Interviewer: The target is a DUF3168 domain-containing protein from Nocardia: MPRYPNVHEVLIALLSPIASTVKARRPAQPLPYNVVRRIGGNEDGITDRPVVRVDTYAATDERAEQLKEACRQRITESGGTLVGTILIDFAHEVSGGMDALASEPSDHRQSAVYQMSFRAS

The starting minibinder is: NNFSYSSLKKKYSRRRKLRQAYEELRRAKKNYRKRFRRLKKEGNLEELELIREYFRSYIRDFKKRLRLILQ

The two are predicted to dock like this:
């Protein structure tokens, strides 16, 4: 039975140099931070192809966009690299960021969707 | 058989899966070549051989995927 990497663990490790990265938004989470969630994707017995959403929160729109762009570059350039012992076969942006106001006026959010690819170990 | 709707849907699905598999191979080749060139330039021979082995295993897995699609 194939075992695939946990994409949340990969993204937390990959994005932590940019900002705090977590799987779920917590009350009073200090800005800035990323929230990563697997929102889809499938596996075919050889390869898992998770579709993931990365939400970046910051104190200003400009800062959120800067951090989102840094995350985008780091994710899209991660193909063929190792994160710990996990090889990323490819990673690409599925949907560009959609600006959405956070539920609080002081919190600005930038979202983007990526697809990554991992083979079983 | 001949022209049943289910037979046509199966052929259409297989063509789509093949197209996706080859597109992914193209992306993986690009990424592995980029990494290979960087590691060679940096003289990191240990990781170079590791990436080379990962690419070989990708090709083996790609062949398995083709067999699954074409069965």
């Amino acid at each position: 039975m194939p075992r695939y990497p946990n994409v949340h663990e990969v993204l937390i490790a990959l994005l932590s140099p940019i900002a705090s990265t977590v799987k779920a938004r917590r009350p009073a989470q200090p800005l800035p931070y990323n929230v990563v969630r697997r929102i889809g994707g499938n596996e075919d017995g050889i390869t898992d192809r998770p579709v993931v959403r990365v939400d970046t929160y910051a104190a200003t729109d400009e800062r959120a966009e800067q951090l989102k762009e840094a995350c985008r570059q780091r994710i899209t350039e991660s193909g063929g690299t190792l994160v710990g012992t996990i090889l990323i076969d490819f990673a690409h942006e599925v949907s560009g960021g959609m600006d959405a106001l956070a539920s609080e006026p002081s919190d600005h959010r930038q979202s983007a969707v990526y697809q990554m690819s991992f083979r079983a170990s | 058989n001949n022209f049943s709707y289910s037979s046509l849907k199966k052929k259409y699905s297989r063509r789509r899966k093949l197209r996706q598999a080859y597109e992914e191979l193209r992306r993986a080749k690009k990424n592995y070549r980029k990494r290979f060139r960087r590691l060679k330039k940096e003289g990191n021979l240990e990781e170079l051989e590791l990436i080379r082995e990962y690419f070989r295993s990708y090709i083996r897995d790609f062949k398995k995927r083709l067999r699954l699609i074409l069965q």

Designer: Every structure and every shift in binding discussed here is a computed prediction, unconfirmed by measurement.

Interviewer: In the binder's second helix, Leu68 rests against the target's Ile46. What does L68F do?

Designer: Predicted binding is essentially unchanged, so the baseline stays. Phe68 finds no steady contact, while binder Arg65 picks up Ile46, which may offset the loss.

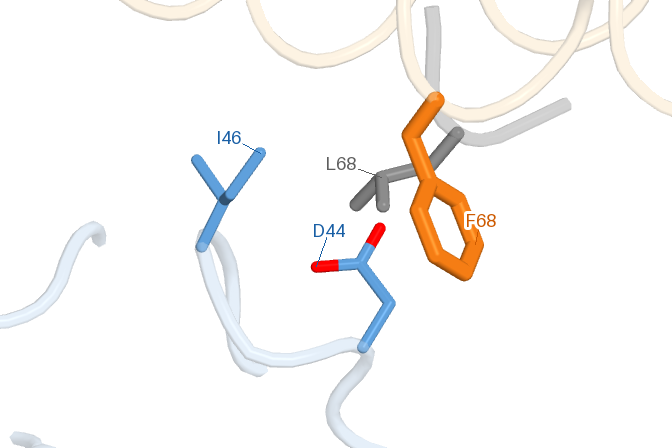
L68F near target Asp44 and Ile46, with the old side chain gray, the new one orange and target residues blue. Dashes in these pictures mark polar contacts in a single prediction; the text goes by what most predictions agree on, which may be fewer bonds.

Interviewer: Binder Arg35, in the first helix, lies against target Gly80 and Thr81. What about R35S?

Designer: Predicted binding is greatly improved, and this candidate becomes the baseline. Ser35 hydrogen-bonds to the Gly80 backbone, though binder Leu68 loses target Ile46. Glycine leaves its backbone accessible, which probably suits a short polar partner.

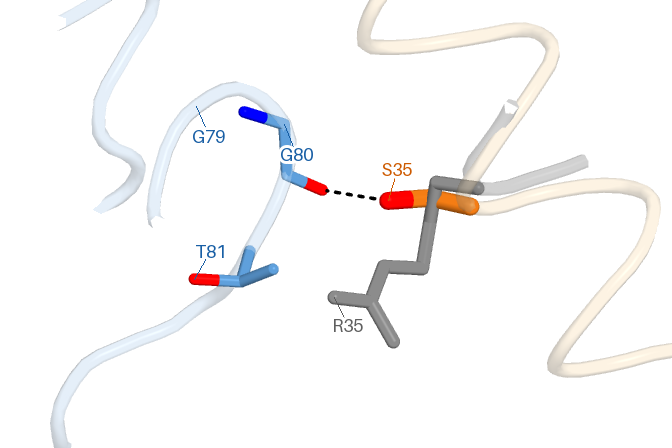
R35S beside target Gly79, Gly80 and Thr81.

Interviewer: L50H changes a second-helix leucine that touches target Leu82. How does it fare?

Designer: It reduces predicted binding, so leucine stays. His50 makes no lasting contact, plausibly because its polar ring is a poor match for hydrophobic Leu82.

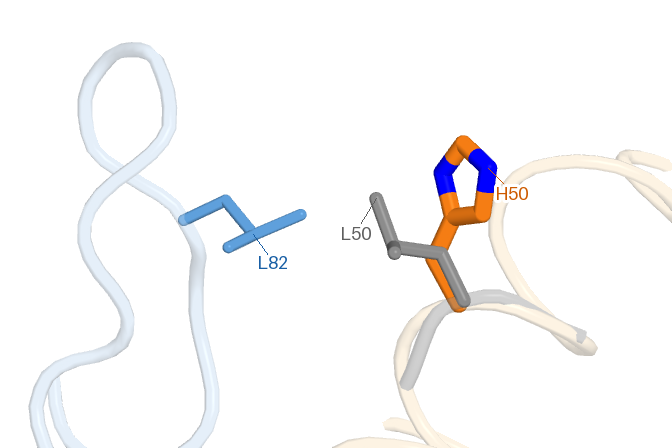
L50H with target Leu82.

Interviewer: Further along that helix, Ser57 hydrogen-bonds to target Arg119. And S57D?

Designer: Predicted binding is reduced, and serine is kept. Despite its opposite charge, Asp57 only grazes Arg119, and binder Leu50 and Tyr54 lose target Leu82. The aspartate may shift how the helix sits.

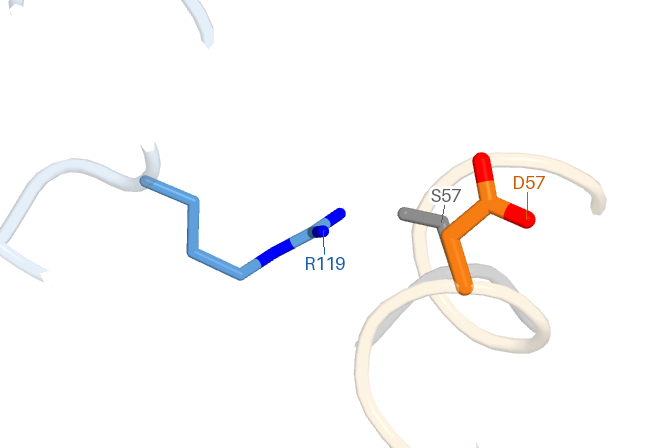
S57D with target Arg119.

Interviewer: Binder Arg65, in the second helix, forms a salt bridge with target Asp44 but sits near the target's positive Arg49. What happens with R65Y?

Designer: Predicted binding is sharply reduced, so arginine stays. The modelled pose is too uncertain to read contacts from, but the salt bridge may matter more than the nearby repulsion.

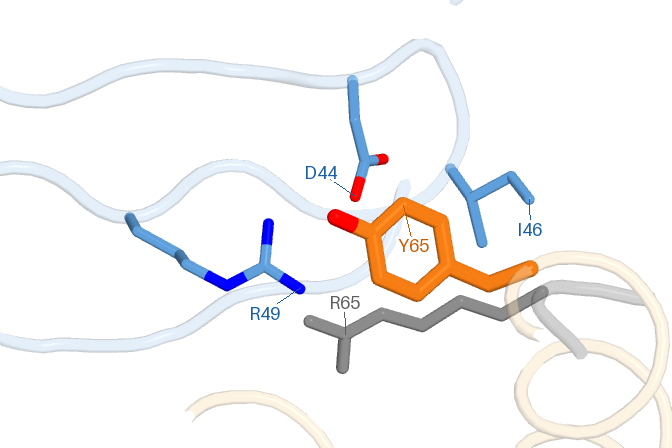
R65Y with target Asp44, Ile46 and Arg49.

Interviewer: Its neighbour Lys64 leans on target Ile46. What comes of K64R?

Designer: Predicted binding is about the same, and the baseline stands. Arg64 still meets Ile46, joined by binder Arg65. Lysine and arginine presumably offer similar hydrocarbon stems.

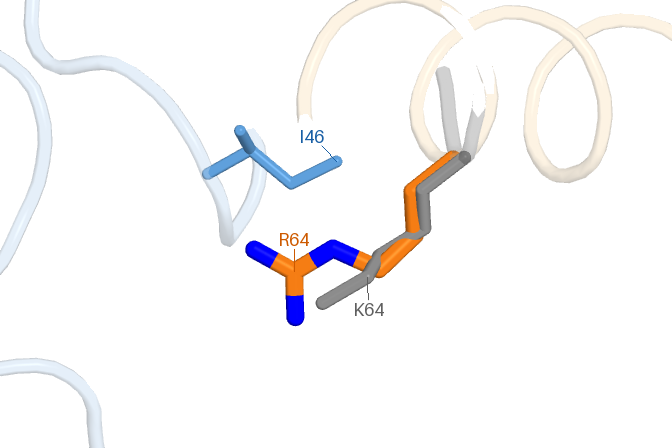
K64R with target Ile46.

Interviewer: Asn1, in the loop that begins the binder, has no steady target contact. Does N1S matter?

Designer: It leaves predicted binding effectively unchanged and is not kept. Ser1 is also away from the target, the likely explanation, although binder Leu68 regains target Ile46.

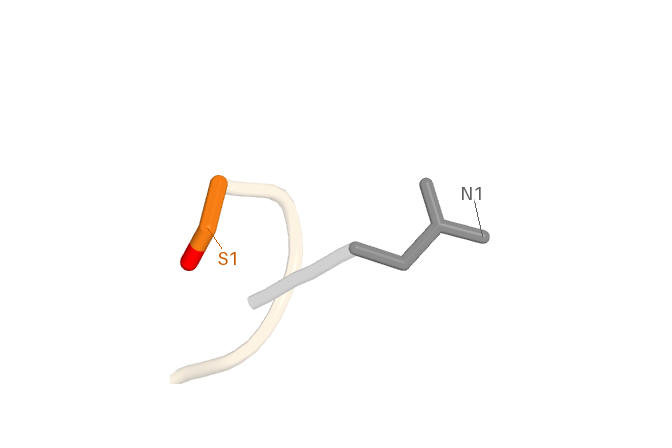
N1S, with the old binder laid onto the new pose and no target residue near enough to draw.

Interviewer: Lys34, in the binder's first helix, just brushes target Glu77. What about K34Q?

Designer: Predicted binding is greatly reduced, so lysine stays. Gln34 has no stable partner, while binder Arg65 gains a hydrogen bond to target Thr47. Lost attraction to Glu77 may contribute, but the contacts don't explain so large an effect.

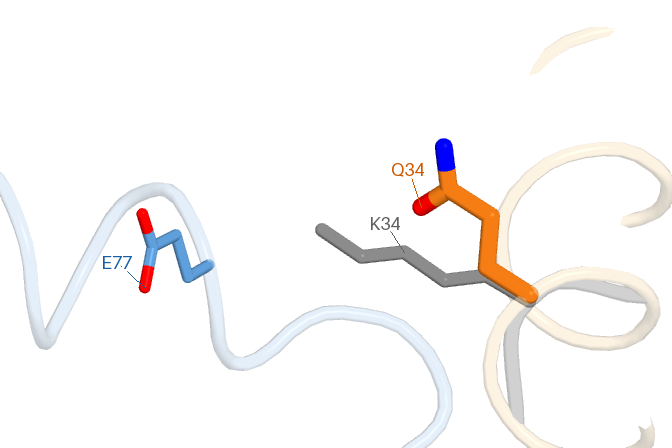
K34Q with target Glu77.

Interviewer: Back at binder Lys64, which lies on target Ile46, how does K64V do?

Designer: This candidate has reduced predicted binding and is dropped. Val64 still touches Ile46, so the cause may lie in the helix, which valine's branching near the backbone tends to destabilize.

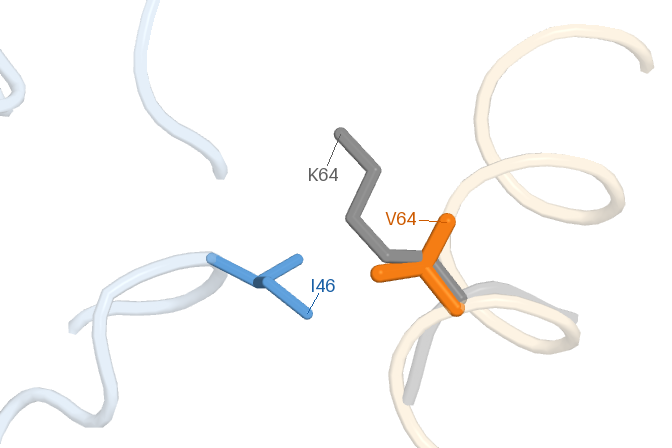
K64V with target Ile46.

Interviewer: L50F puts an aromatic ring where binder Leu50 meets target Leu82. The result?

Designer: A large reduction in predicted binding, so leucine remains. Phe50 reaches Leu82, but binder Ile51 and Tyr54 lose it, and Tyr54 trades a hydrogen bond to the target's Thr85 backbone for one to Asp89. As with histidine, a ring seems to fit poorly here.

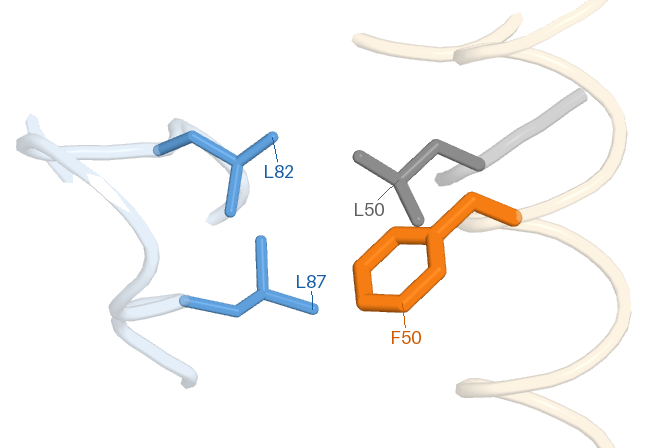
L50F with target Leu82 and Leu87.

Interviewer: Next door, binder Ile51 also contacts target Leu82. What does I51L do?

Designer: Predicted binding is strongly reduced, and isoleucine stays. No reliable pose emerges. Since the two side chains are the same size, shape may be the issue, but that is a guess.

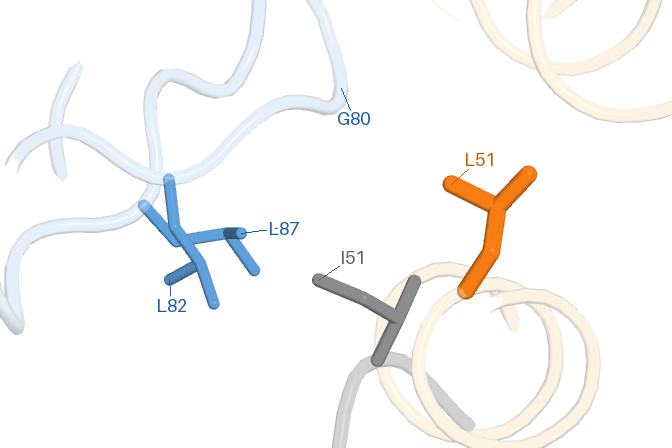
I51L with target Gly80, Leu82 and Leu87.

Interviewer: A turn earlier, binder Glu47 rests against the same Leu82. And E47A?

Designer: That reduces predicted binding and is set aside. Ala47 hardly reaches Leu82, suggesting that glutamate's longer stem helps cover it in this baseline.

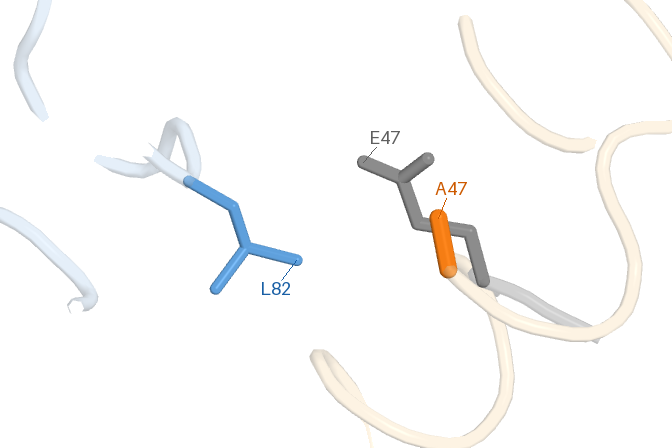
E47A with target Leu82.

Interviewer: In the binder's first helix, Glu24 contacts target Phe90 and Arg49, with a salt bridge to the latter. What follows from E24D?

Designer: Greatly improved predicted binding, and a new baseline that also carries R35S. Asp24 keeps those interactions. Binder Gln20, Asn31 and Arg65 gain contact with target Arg49, Phe90 and Ile46 respectively, though Asn31 loses its hydrogen bond to the target's Asp89 backbone and binder Glu47 leaves Leu82. The shorter acid may let the first helix settle closer.

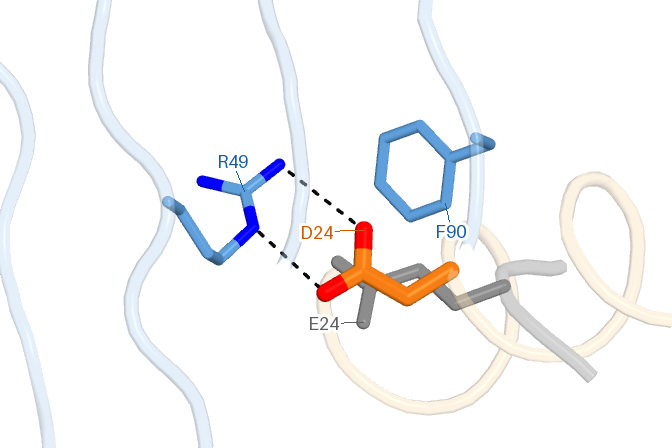
E24D with target Arg49 and Phe90.

Interviewer: Tyr32, in that helix, lies on target Leu87 and hydrogen-bonds to target Asp89 and Arg119. What about Y32E?

Designer: Predicted binding is heavily reduced, so tyrosine stays. Glu32 holds no steady contact, and binder Tyr54 loses target Leu82. The change probably strips hydrophobic cover from Leu87 while bringing a like charge near Asp89.

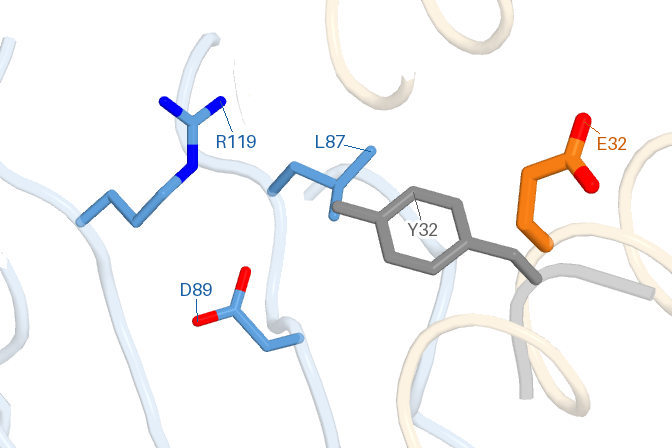
Y32E with target Leu87, Asp89 and Arg119.

Interviewer: Beside it, binder Asn31 sits against target Gly79 and Phe90. How does N31A fare?

Designer: Predicted binding is improved, and the change joins the baseline. Ala31 keeps both contacts, and binder Tyr32 now reaches target Gly80. A small, helix-friendly side chain likely allows a snugger fit.

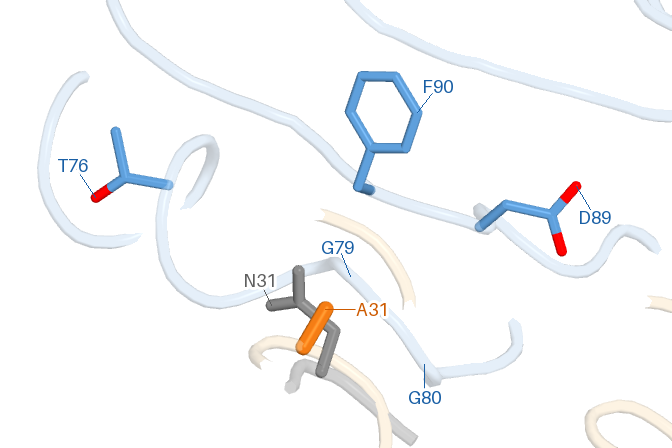
N31A among target Thr76, Gly79, Gly80, Asp89 and Phe90.

Interviewer: Binder Tyr32 now touches target Gly80, Leu87 and Asp89, still hydrogen-bonding to Asp89 and Arg119. What if Y32F removes its hydroxyl?

Designer: Predicted binding is roughly unchanged, and the baseline holds. Phe32 loses the hydrogen bonds but keeps Gly80 and Leu87, while binder Leu50 gains target Leu82. Taken with Y32E, this suggests the ring matters more than the hydroxyl.

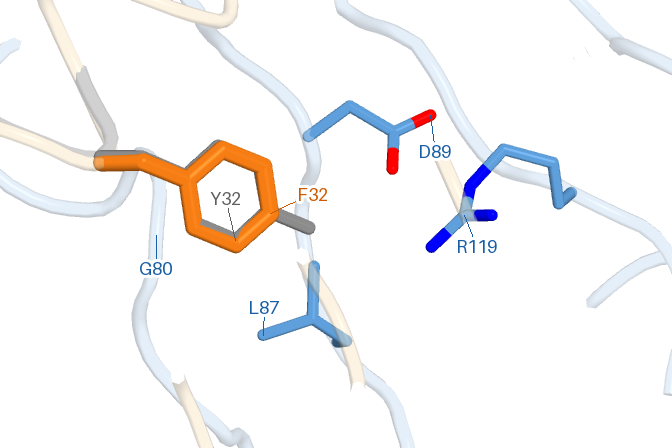
Y32F with target Gly80, Leu87, Asp89 and Arg119.

Interviewer: And A31E, where binder Ala31 meets target Gly79 and Phe90?

Designer: It greatly reduces predicted binding, so alanine stays. Glu31 touches both, but binder Tyr32 loses target Gly80, Leu87 and its hydrogen bond to Asp89. A longer, charged side chain seems to dislodge its neighbour, consistent with alanine outdoing asparagine.

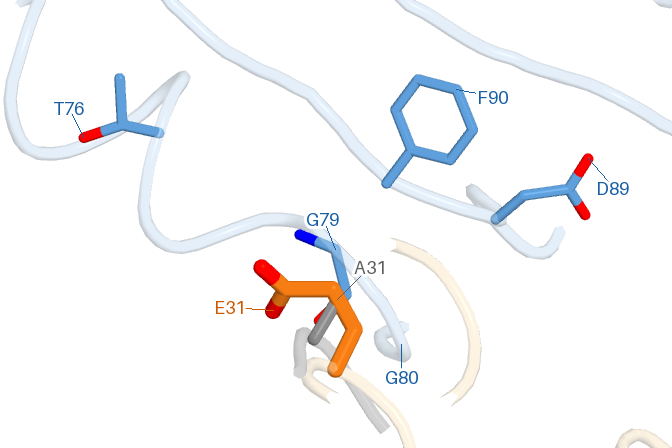
A31E among target Thr76, Gly79, Gly80, Asp89 and Phe90.

Interviewer: I51V shortens binder Ile51, which contacts target Leu82. What happens?

Designer: Predicted binding is about level, so isoleucine is retained. Val51 touches target Leu87 instead. Valine branches at the same carbon as isoleucine, which may be why it is tolerated where leucine is not.

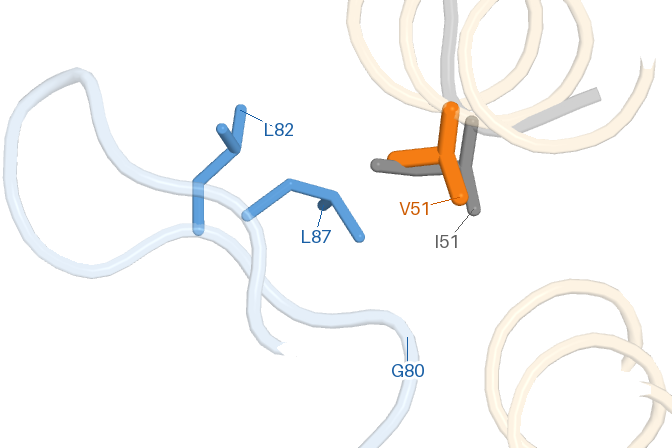
I51V with target Gly80, Leu82 and Leu87.

Interviewer: In this baseline, binder Lys64 only skims target Ile46. What does K64M do?

Designer: With predicted binding practically unchanged, lysine stays. Met64 settles against Ile46. Given arginine and valine earlier, the position appears to prefer a long, flexible side chain, charged or not.

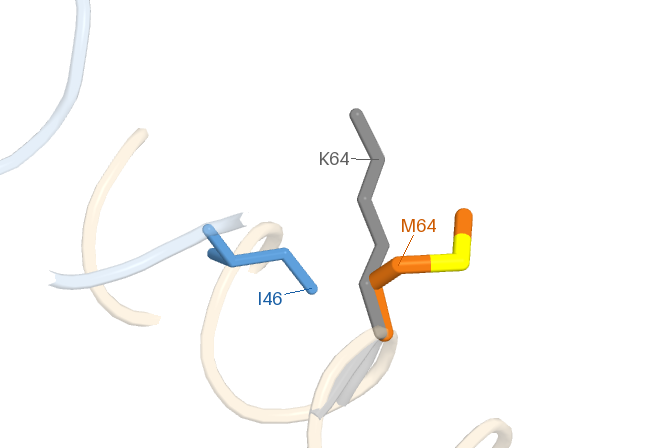
K64M with target Ile46.

Interviewer: Which design comes out best overall?

Designer: The one carrying E24D/N31A/R35S, with a confidently modelled interface and predicted binding greatly improved over the start: NNFSYSSLKKKYSRRRKLRQAYEDLRRAKKAYRKSFRRLKKEGNLEELELIREYFRSYIRDFKKRLRLILQ

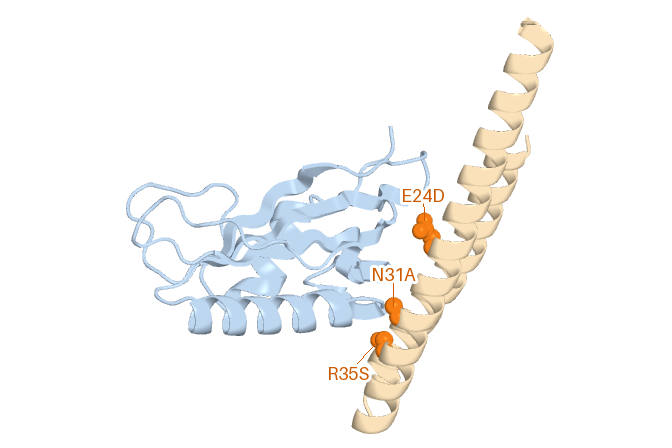
The final complex, with the target pale blue, the binder pale orange and the E24D/N31A/R35S side chains as orange spheres.

Interviewer: So what does this target want from a binder?

Designer: On the binder's first helix, the predictions favor compact side chains: Asp24 against target Arg49 and Phe90, Ala31 against target Gly79 and Phe90, and Ser35 bonding to the target's Gly80 backbone. They also favor an aromatic ring at 32 over target Leu87, and keeping Lys34, for less clear reasons.

On the second helix, they favor leucine at 50 and isoleucine or valine at 51, near the target's hydrophobic Leu82 and Leu87, where binder Tyr54 also lies. Binder Ser57, Tyr58 and Asp61 gather around target Arg119, though positions 54, 58 and 61 go untested. Binder Arg65 pairs with target Asp44, and a long side chain suits 64.

The predictions argue against acids at binder positions 31, 32 and 57, rings at 50, leucine at 51, valine at 64 and tyrosine at 65.